# Antibody side chains against an XRE family regulator

The target is an XRE family transcriptional regulator from Bacillota.

Target sequence: MKTSDMIKELCNKKNISVSELARRIGQTPQNFGKKLKRDTVTLEELKLIADVMEVTFEQSFIFPDGEQIKTSNE

Starting antibody Fv, numbered sequentially along each chain: VH: QVQLVQSGAEVKKPGASVKVSCKASGYTFTYYFIHWVRQAPGQGLEWMGWIMPINGNTNYAQKVQGRVTMTADTSTSTAYMDLRSLRSDDTAVYYCARAINISRMDVWGQGTTVTVSS VL: DIVMTQTPLSLSVTPGQPASISCKSSQSLEDDEGNQVLYWYLQKPGQPPQLLIYEASNRFSGVPDRFSGSGSGTDFTLKISRVEAEDVGIYYCMQGFQSPNTFGQGTKVEIK

Predicted starting complex, target first:
């Protein structure tokens, strides 16, 4: 599942448009649409999206023994 | 009730700086932008920029780029606008406004009069 | 910068009569999803501006239904179906389509 697909599904579940999400994170809908199309949304943007949408975003490396290196917006 | 309360009137000389405060209450400060808009005497509204208190990101109007700094202190729910190298045409009422996004300003402060004269 | 042009600049209205304010932008305010990124504000005498209409046609919370916004692209209209004494002030349109956000010159509405 691509990052852009996750963001679109999040918008659908929260009942706000992708254009409104863009404006809430300080971007124009045009610029954000290009980032979604090019799959260039950054980790900092994902954390900001999570904060604005009042959800948690996590990203981790998981070692075979279960050890993790993790970042989140929380 | 959502409220933005600004600092009091200022009188400055050309070349000085002014820092206007905007204290927010009645809502979660980090969920909203703070915009700054000014109005010269007898004139219309001029947008100056916004700050996102959650991360400190800013966007400034080109006309004031290089002379303005907008900051936010999330521990006190207070936004600040610092305008440097003041000129007589900076004389205006300065408003802070809360916004859900980069444009929809829904609650405004009472305004702060800044007078720049020699 | 997008230039916002309001007409008329001044309007004197008999109480209970309609009022109409035009706002024209130097370029389209329509985004890729069809939203019109245009706002209307009212500044009553001695007060800060207050939001009336967002995205061309949506009334902000608490705004009476006698206020309505319409238009698309570059041409927008604010209508007041029956002007009341509390509606006196200066009306501004504003575009939020691109930075910097820019306002029209304002339309002063008075009761005669």

All structures and binding outcomes here are computed, not measured.

## Around target Ser19 and Arg23

Light Glu33 rests against target Ser19 and hydrogen-bonds to it. Does a candidate with arginine in its place outperform the starting design, our initial baseline?

Prediction: No, it underperforms. Arginine still touches Ser19 but loses the hydrogen bond, suggesting that the serine hydroxyl is better served by an acceptor such as a carboxylate.

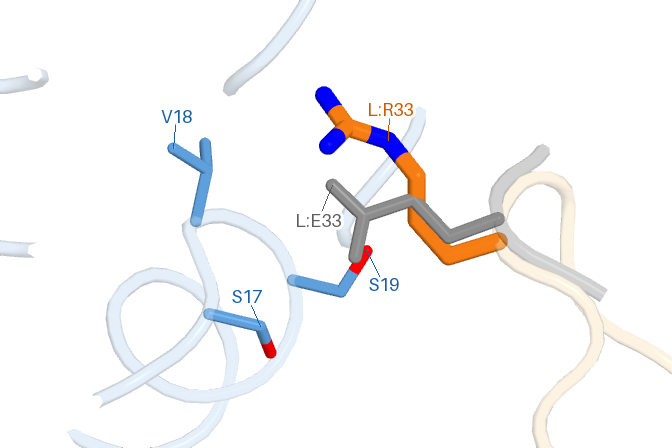
Arginine (orange) in place of light Glu33 (gray), with target Ser17, Val18 and Ser19 (blue). Here and below, any dashes link polar atoms that lie close in one sampled model; the text counts only contacts that most of the models share.

Heavy Ile102 lies against target Arg23 and Gly26, with a backbone-to-backbone hydrogen bond to Arg23; heavy Arg104 has no steady contact. Do phenylalanine in place of Ile102 and asparagine in place of Arg104 make a stronger binder?

Prediction: No, a far weaker one, with no reliable bound structure. The ring may crowd the closely paired backbones, but the two swaps cannot be judged separately.

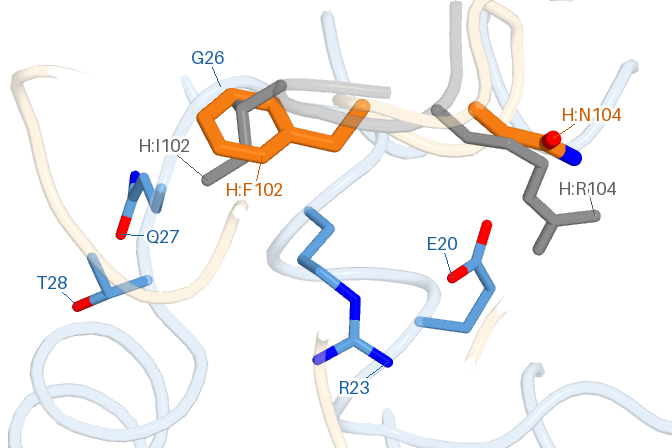
Heavy Phe102 and Asn104 overlaid on the baseline pose, near target Glu20, Arg23 and Gly26.

Heavy Ser103 only grazes target Arg23. Should we expect phenylalanine in its place to boost binding?

Prediction: No, expect a decline. The ring settles against Arg23, and light Phe97 gains contact with target Gln30. These added contacts do not explain the loss.

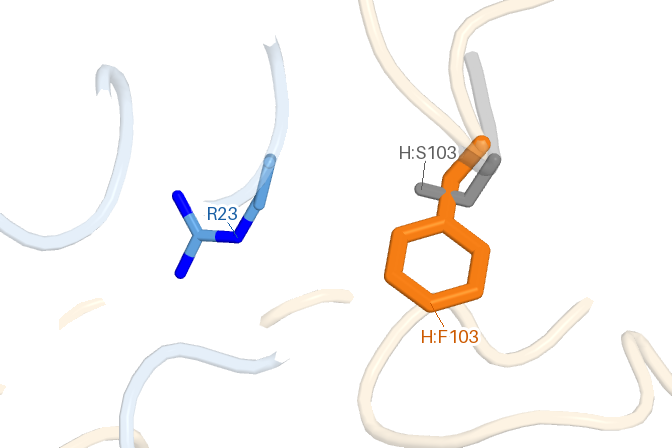
Phenylalanine in place of heavy Ser103, beside target Arg23.

Light Asp31 forms a salt bridge with target Arg23. Does leucine in its place make the antibody stick better?

Prediction: No, modelled binding is much worse, and the antibody cannot be placed with confidence. Leucine is similar in size but nonpolar, so it probably deprives the arginine of an important charge partner.

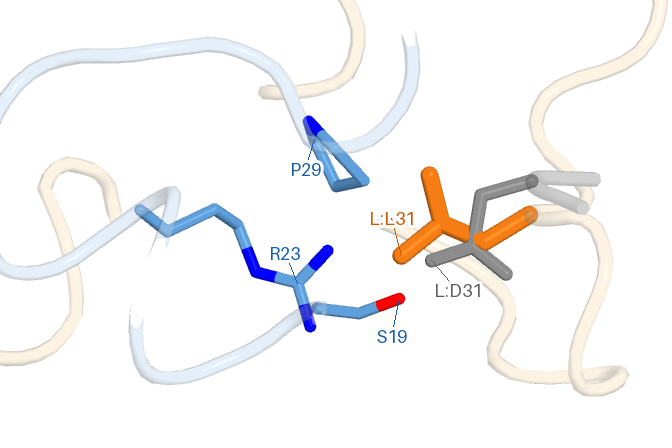
Light Leu31 overlaid on the baseline pose, with target Ser19, Arg23 and Pro29.

## The rim of the interface

Light Phe97 makes no lasting contact with the target. Does a candidate with valine in its place gain or lose affinity?

Prediction: It loses predicted affinity. Valine makes no lasting contact either, so the contacts offer no explanation. The ring might help support neighboring loops.

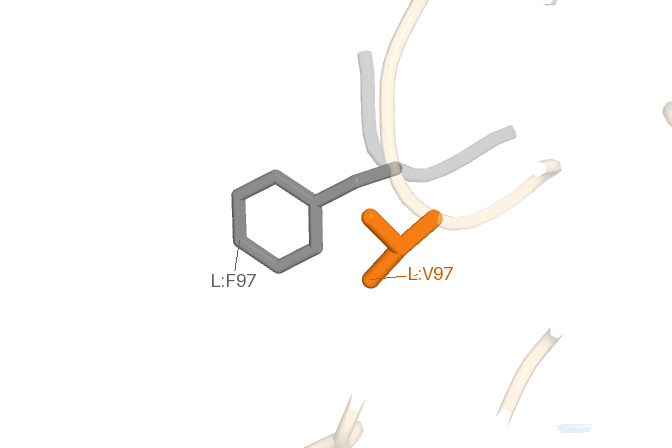
Valine in place of light Phe97, with no target residue close enough to draw.

Heavy Arg104 also lacks a steady partner on the target. Does glutamine in its place outperform the baseline?

Prediction: No, performance is on par, and arginine stays. Glutamine finds no partner, while light Glu33 stops nestling against target Ser19. The charge at heavy position 104 appears dispensable.

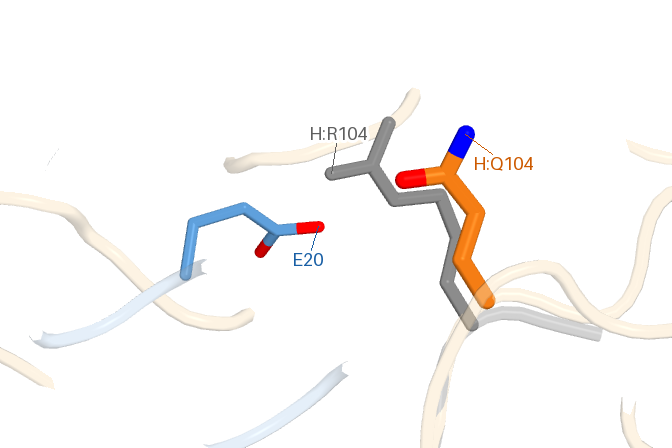
Glutamine in place of heavy Arg104, with target Glu20.

## From target Glu20 to Gly26

Heavy Ile100 leans on target Arg24. Is a candidate with glutamate in its place a stronger binder?

Prediction: No, it is modelled as weaker. Glutamate forms a salt bridge with Arg24 but also sits near target Glu20, and heavy Tyr31 loses contact with target Glu54. Repulsion between the neighboring acids and the loss of nonpolar packing may outweigh the new bridge.

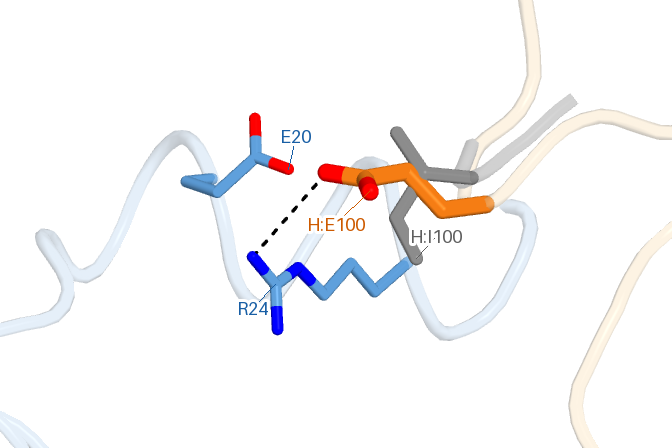
Glutamate in place of heavy Ile100, with target Glu20 and Arg24.

Heavy Phe33 covers target Arg24 and Gly26. Should isoleucine in its place boost binding?

Prediction: No, expect a steep decline. No dependable complex emerges. Glycine leaves the target backbone exposed, and a broad ring probably covers that surface better than a shorter, branched side chain.

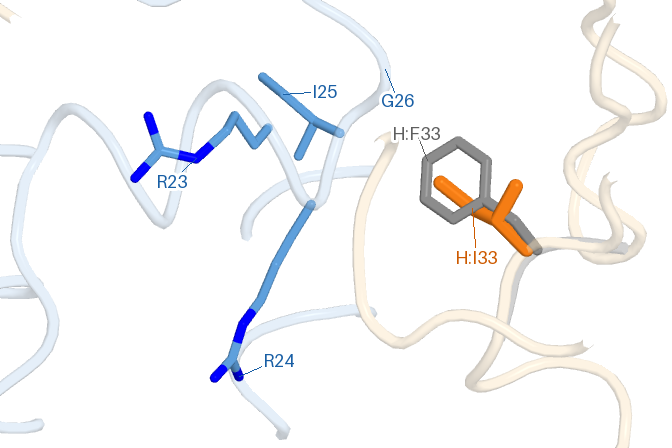
Isoleucine in place of heavy Phe33, with target Arg23, Arg24, Ile25 and Gly26.

Heavy Ile102 touches target Arg23 and Gly26 and hydrogen-bonds to the Arg23 backbone. Does threonine in its place help the antibody stick?

Prediction: Yes, computed binding improves, and this candidate becomes the baseline. Threonine keeps those contacts. Elsewhere, light Glu33 gains contact with target Ser17 and a hydrogen bond to the target Val18 backbone, while heavy Tyr31 leaves target Glu54. A smaller, more polar residue with the same branching may let the antibody settle more comfortably against exposed backbone.

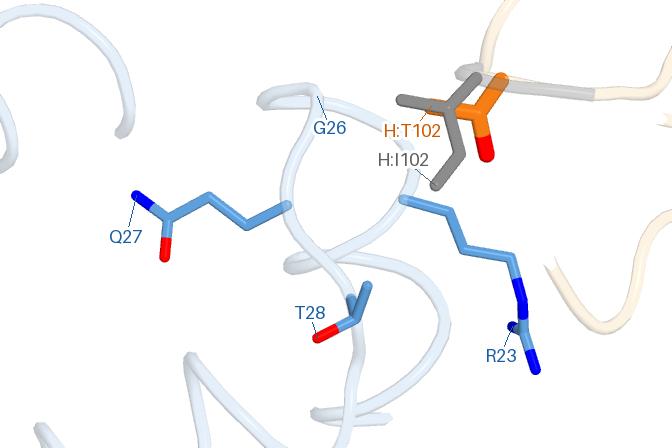
Threonine in place of heavy Ile102, with target Arg23, Gly26, Gln27 and Thr28.

Heavy Asn101 hydrogen-bonds to target Glu20 and touches target Arg23 and Arg24; light Glu55 sits near the like charge of Glu20. With tyrosine in place of Asn101 and arginine in place of Glu55, is affinity gained or lost?

Prediction: Much of the expected affinity is lost, and the bound arrangement is uncertain. Tyrosine may be too large for the asparagine's niche, and the new arginine may repel target Arg23. Neither swap can be blamed alone.

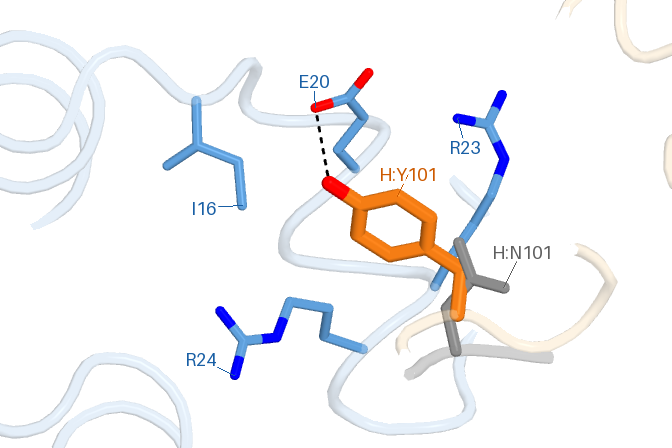
Tyrosine in place of heavy Asn101, with target Ile16, Glu20, Arg23 and Arg24.

Now consider only histidine in place of heavy Asn101, the hydrogen-bond partner of target Glu20. Does this candidate outperform the baseline?

Prediction: No, it falls far short. Histidine still touches target Arg23 and Arg24, but the bond to Glu20 disappears, and heavy Ile54 loses contact with target Leu48. The site seems to need the reach and geometry of asparagine's amide.

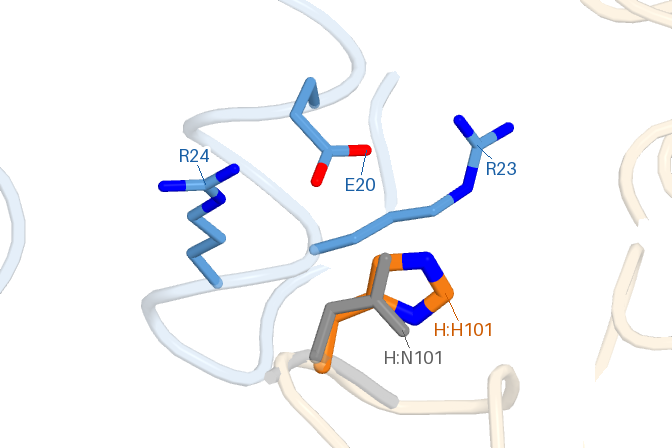
Histidine in place of heavy Asn101, with target Glu20, Arg23 and Arg24.

## CDR-L1 and the heavy-chain loops

Light Asp31 still has its salt bridge to target Arg23. Does glutamine in its place give a stronger binder?

Prediction: No, a far weaker one, without a trustworthy structure for the complex. Since polar glutamine and nonpolar leucine both fare badly, the negative charge is probably what matters, perhaps along with aspartate's short reach.

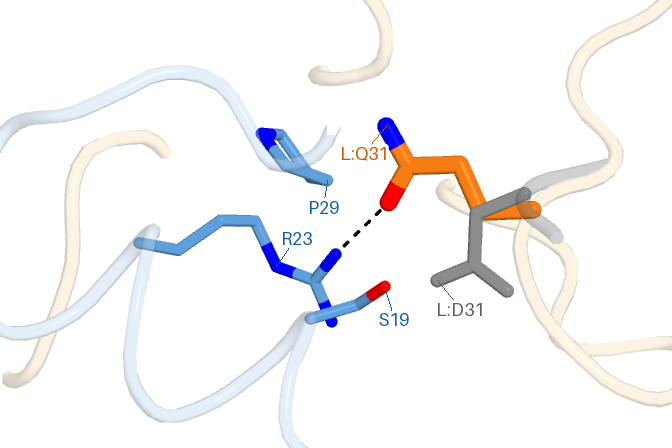
Glutamine in place of light Asp31, with target Ser19, Arg23 and Pro29.

Light Glu33 now touches target Ser17, Val18 and Ser19, hydrogen-bonding to the backbone of the latter two and to the Ser19 side chain. Should we expect a boost from aspartate in its place?

Prediction: Yes, a boost is likely, and the swap joins Thr102 in the baseline. Aspartate gives up Val18 but keeps the serine contacts and hydrogen bonds, and light Asp31 now touches Ser19 too. The shorter acid may draw the loop closer while preserving the acceptor that arginine lacks.

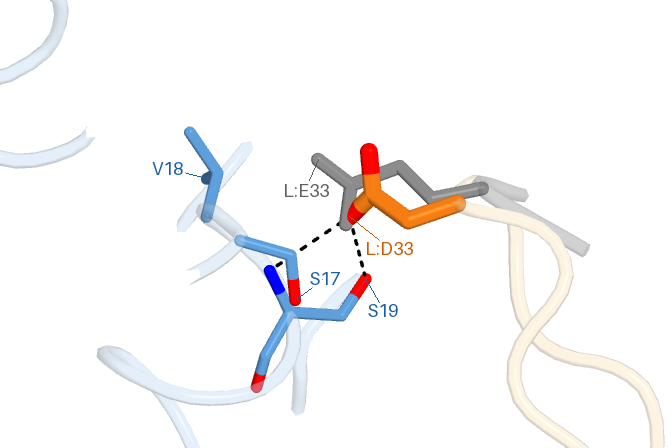
Aspartate in place of light Glu33, with target Ser17, Val18 and Ser19.

Heavy Ile100 touches target Arg24, while heavy Asn101 touches target Arg23 and Arg24 and bonds to target Glu20. Do valine in place of Ile100 and glutamate in place of Asn101 make the antibody stick better?

Prediction: No, modelled binding is much worse, with no convincing placement on the target. Glutamate would replace a hydrogen-bond donor with a negative charge beside Glu20, a plausible cause, although the smaller valine may also contribute.

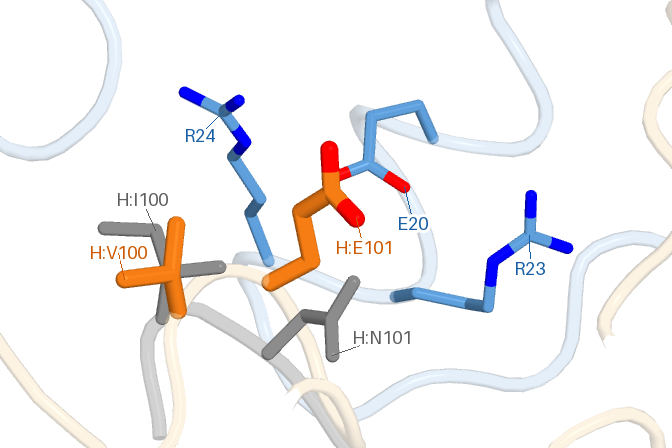
Heavy Val100 and Glu101 overlaid on the baseline pose, with target Glu20, Arg23 and Arg24.

Heavy Tyr31 has no steady contact in this baseline, and light Asp32 just brushes target Ser19. With serine in place of Tyr31 and proline in place of Asp32, does the candidate gain or lose affinity?

Prediction: It gains predicted affinity, and both swaps enter the baseline. Serine makes no steady contact, while proline rests against target Pro29. That contact and a stiffer loop could explain the gain, but neither swap is tested alone.

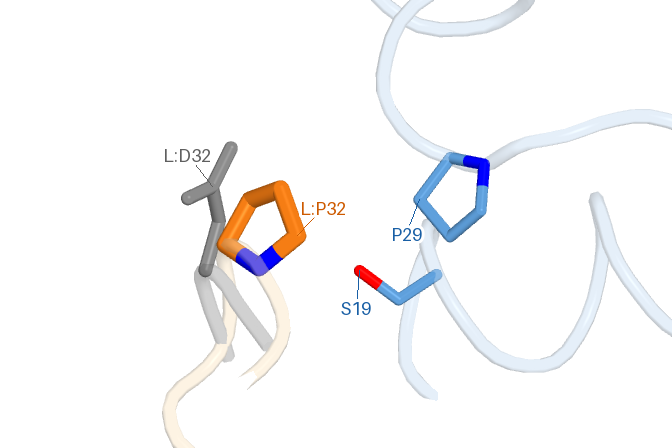
Proline in place of light Asp32, with target Ser19 and Pro29.

## CDR-H2 and CDR-H3

Heavy Met52 lies against target Ile25 and Leu48; heavy Thr102 touches target Gly26 and Arg23, bonding to the latter's backbone. Does a candidate with glutamate in place of Met52 and tyrosine in place of Thr102 outperform the baseline?

Prediction: No, it underperforms badly and yields no reliable complex. A charge on a hydrophobic patch, a ring in a tight space, or both could be responsible.

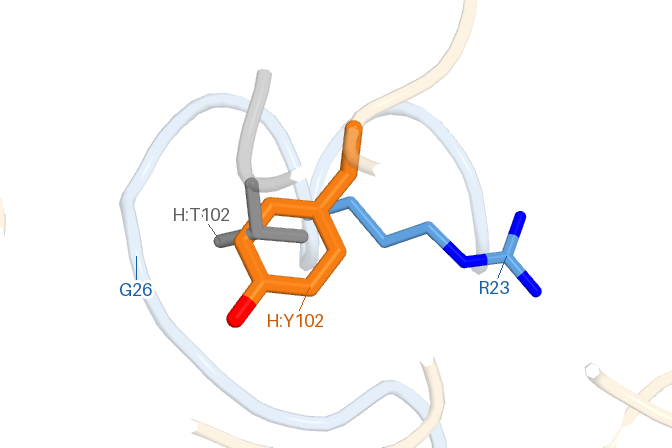
Tyrosine in place of heavy Thr102, with target Arg23 and Gly26.

Heavy Arg104 now sits near the like charge of target Arg24. Does histidine in its place make a stronger binder?

Prediction: No, a roughly equivalent one, so the baseline stands. Histidine removes the charge pairing and makes no steady contact. As with glutamine, the result suggests that this side chain matters little.

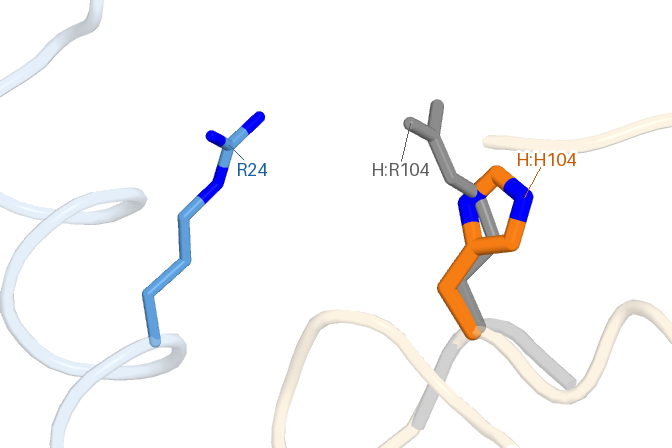
Histidine in place of heavy Arg104, with target Arg24.

Heavy Thr102 sits against target Arg23 and Gly26, with its backbone bond to Arg23. Should lysine in its place boost binding?

Prediction: No, expect a large decline. Lysine keeps those contacts and reaches target Gln27, but heavy Ile54 loses target Leu48, and heavy Arg104 is no longer near target Arg24. A long, positive side chain beside Arg23 may shift the antibody out of its preferred position.

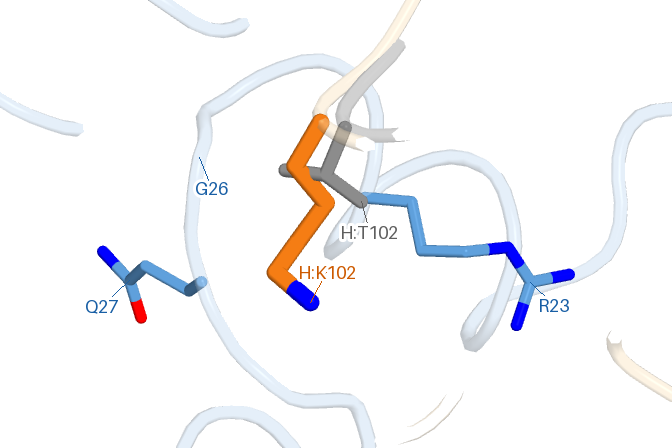
Lysine in place of heavy Thr102, with target Arg23, Gly26 and Gln27.

## The whole interface

The best candidate carries heavy Ser31 and Thr102 with light Pro32 and Asp33. It is predicted to bind far better than the start, and its interface is modelled with confidence.

Final sequence: VH: QVQLVQSGAEVKKPGASVKVSCKASGYTFTSYFIHWVRQAPGQGLEWMGWIMPINGNTNYAQKVQGRVTMTADTSTSTAYMDLRSLRSDDTAVYYCARAINTSRMDVWGQGTTVTVSS VL: DIVMTQTPLSLSVTPGQPASISCKSSQSLEDPDGNQVLYWYLQKPGQPPQLLIYEASNRFSGVPDRFSGSGSGTDFTLKISRVEAEDVGIYYCMQGFQSPNTFGQGTKVEIK

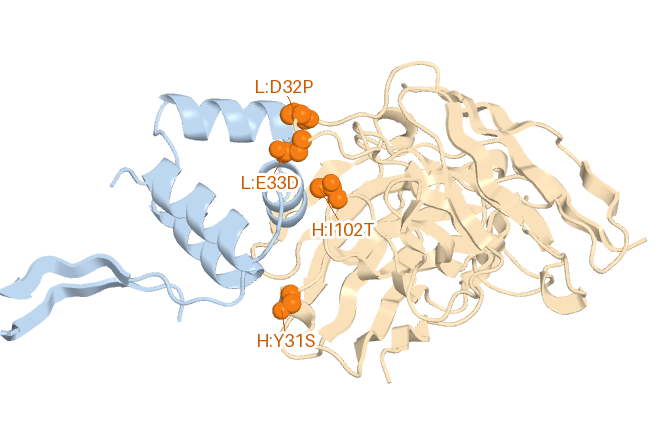
The final complex, with the target pale blue, the antibody pale orange and the side chains that differ from the start as orange spheres.

On the light chain, the predictions favor short acids: Asp31 to pair with target Arg23, and Asp33 to accept hydrogen bonds from target Ser19. Light Glu55 also bridges to Arg23, and light Asn35 bonds to target Ser17. Light Pro32 meets target Pro29, though its benefit is seen only together with heavy Ser31.

On the heavy chain, they favor an aromatic ring at 33 over target Arg24 and Gly26, nonpolar isoleucine at 100, asparagine at 101 to bond with target Glu20, and compact threonine at 102, where the backbones meet. Heavy Trp50 also covers Gly26, while heavy Met52 and Ile54 meet the hydrophobic patch around target Ile25 and Leu48. Heavy position 104 tolerates both glutamine and histidine.

The predictions argue against neutralizing light Asp31, reversing the charge at light 33, adding acids near target Glu20, or putting bulky side chains at heavy 101 to 103. They also favor keeping light Phe97 despite its lack of a steady target contact. An extra contact or salt bridge is not, by itself, enough to improve predicted binding.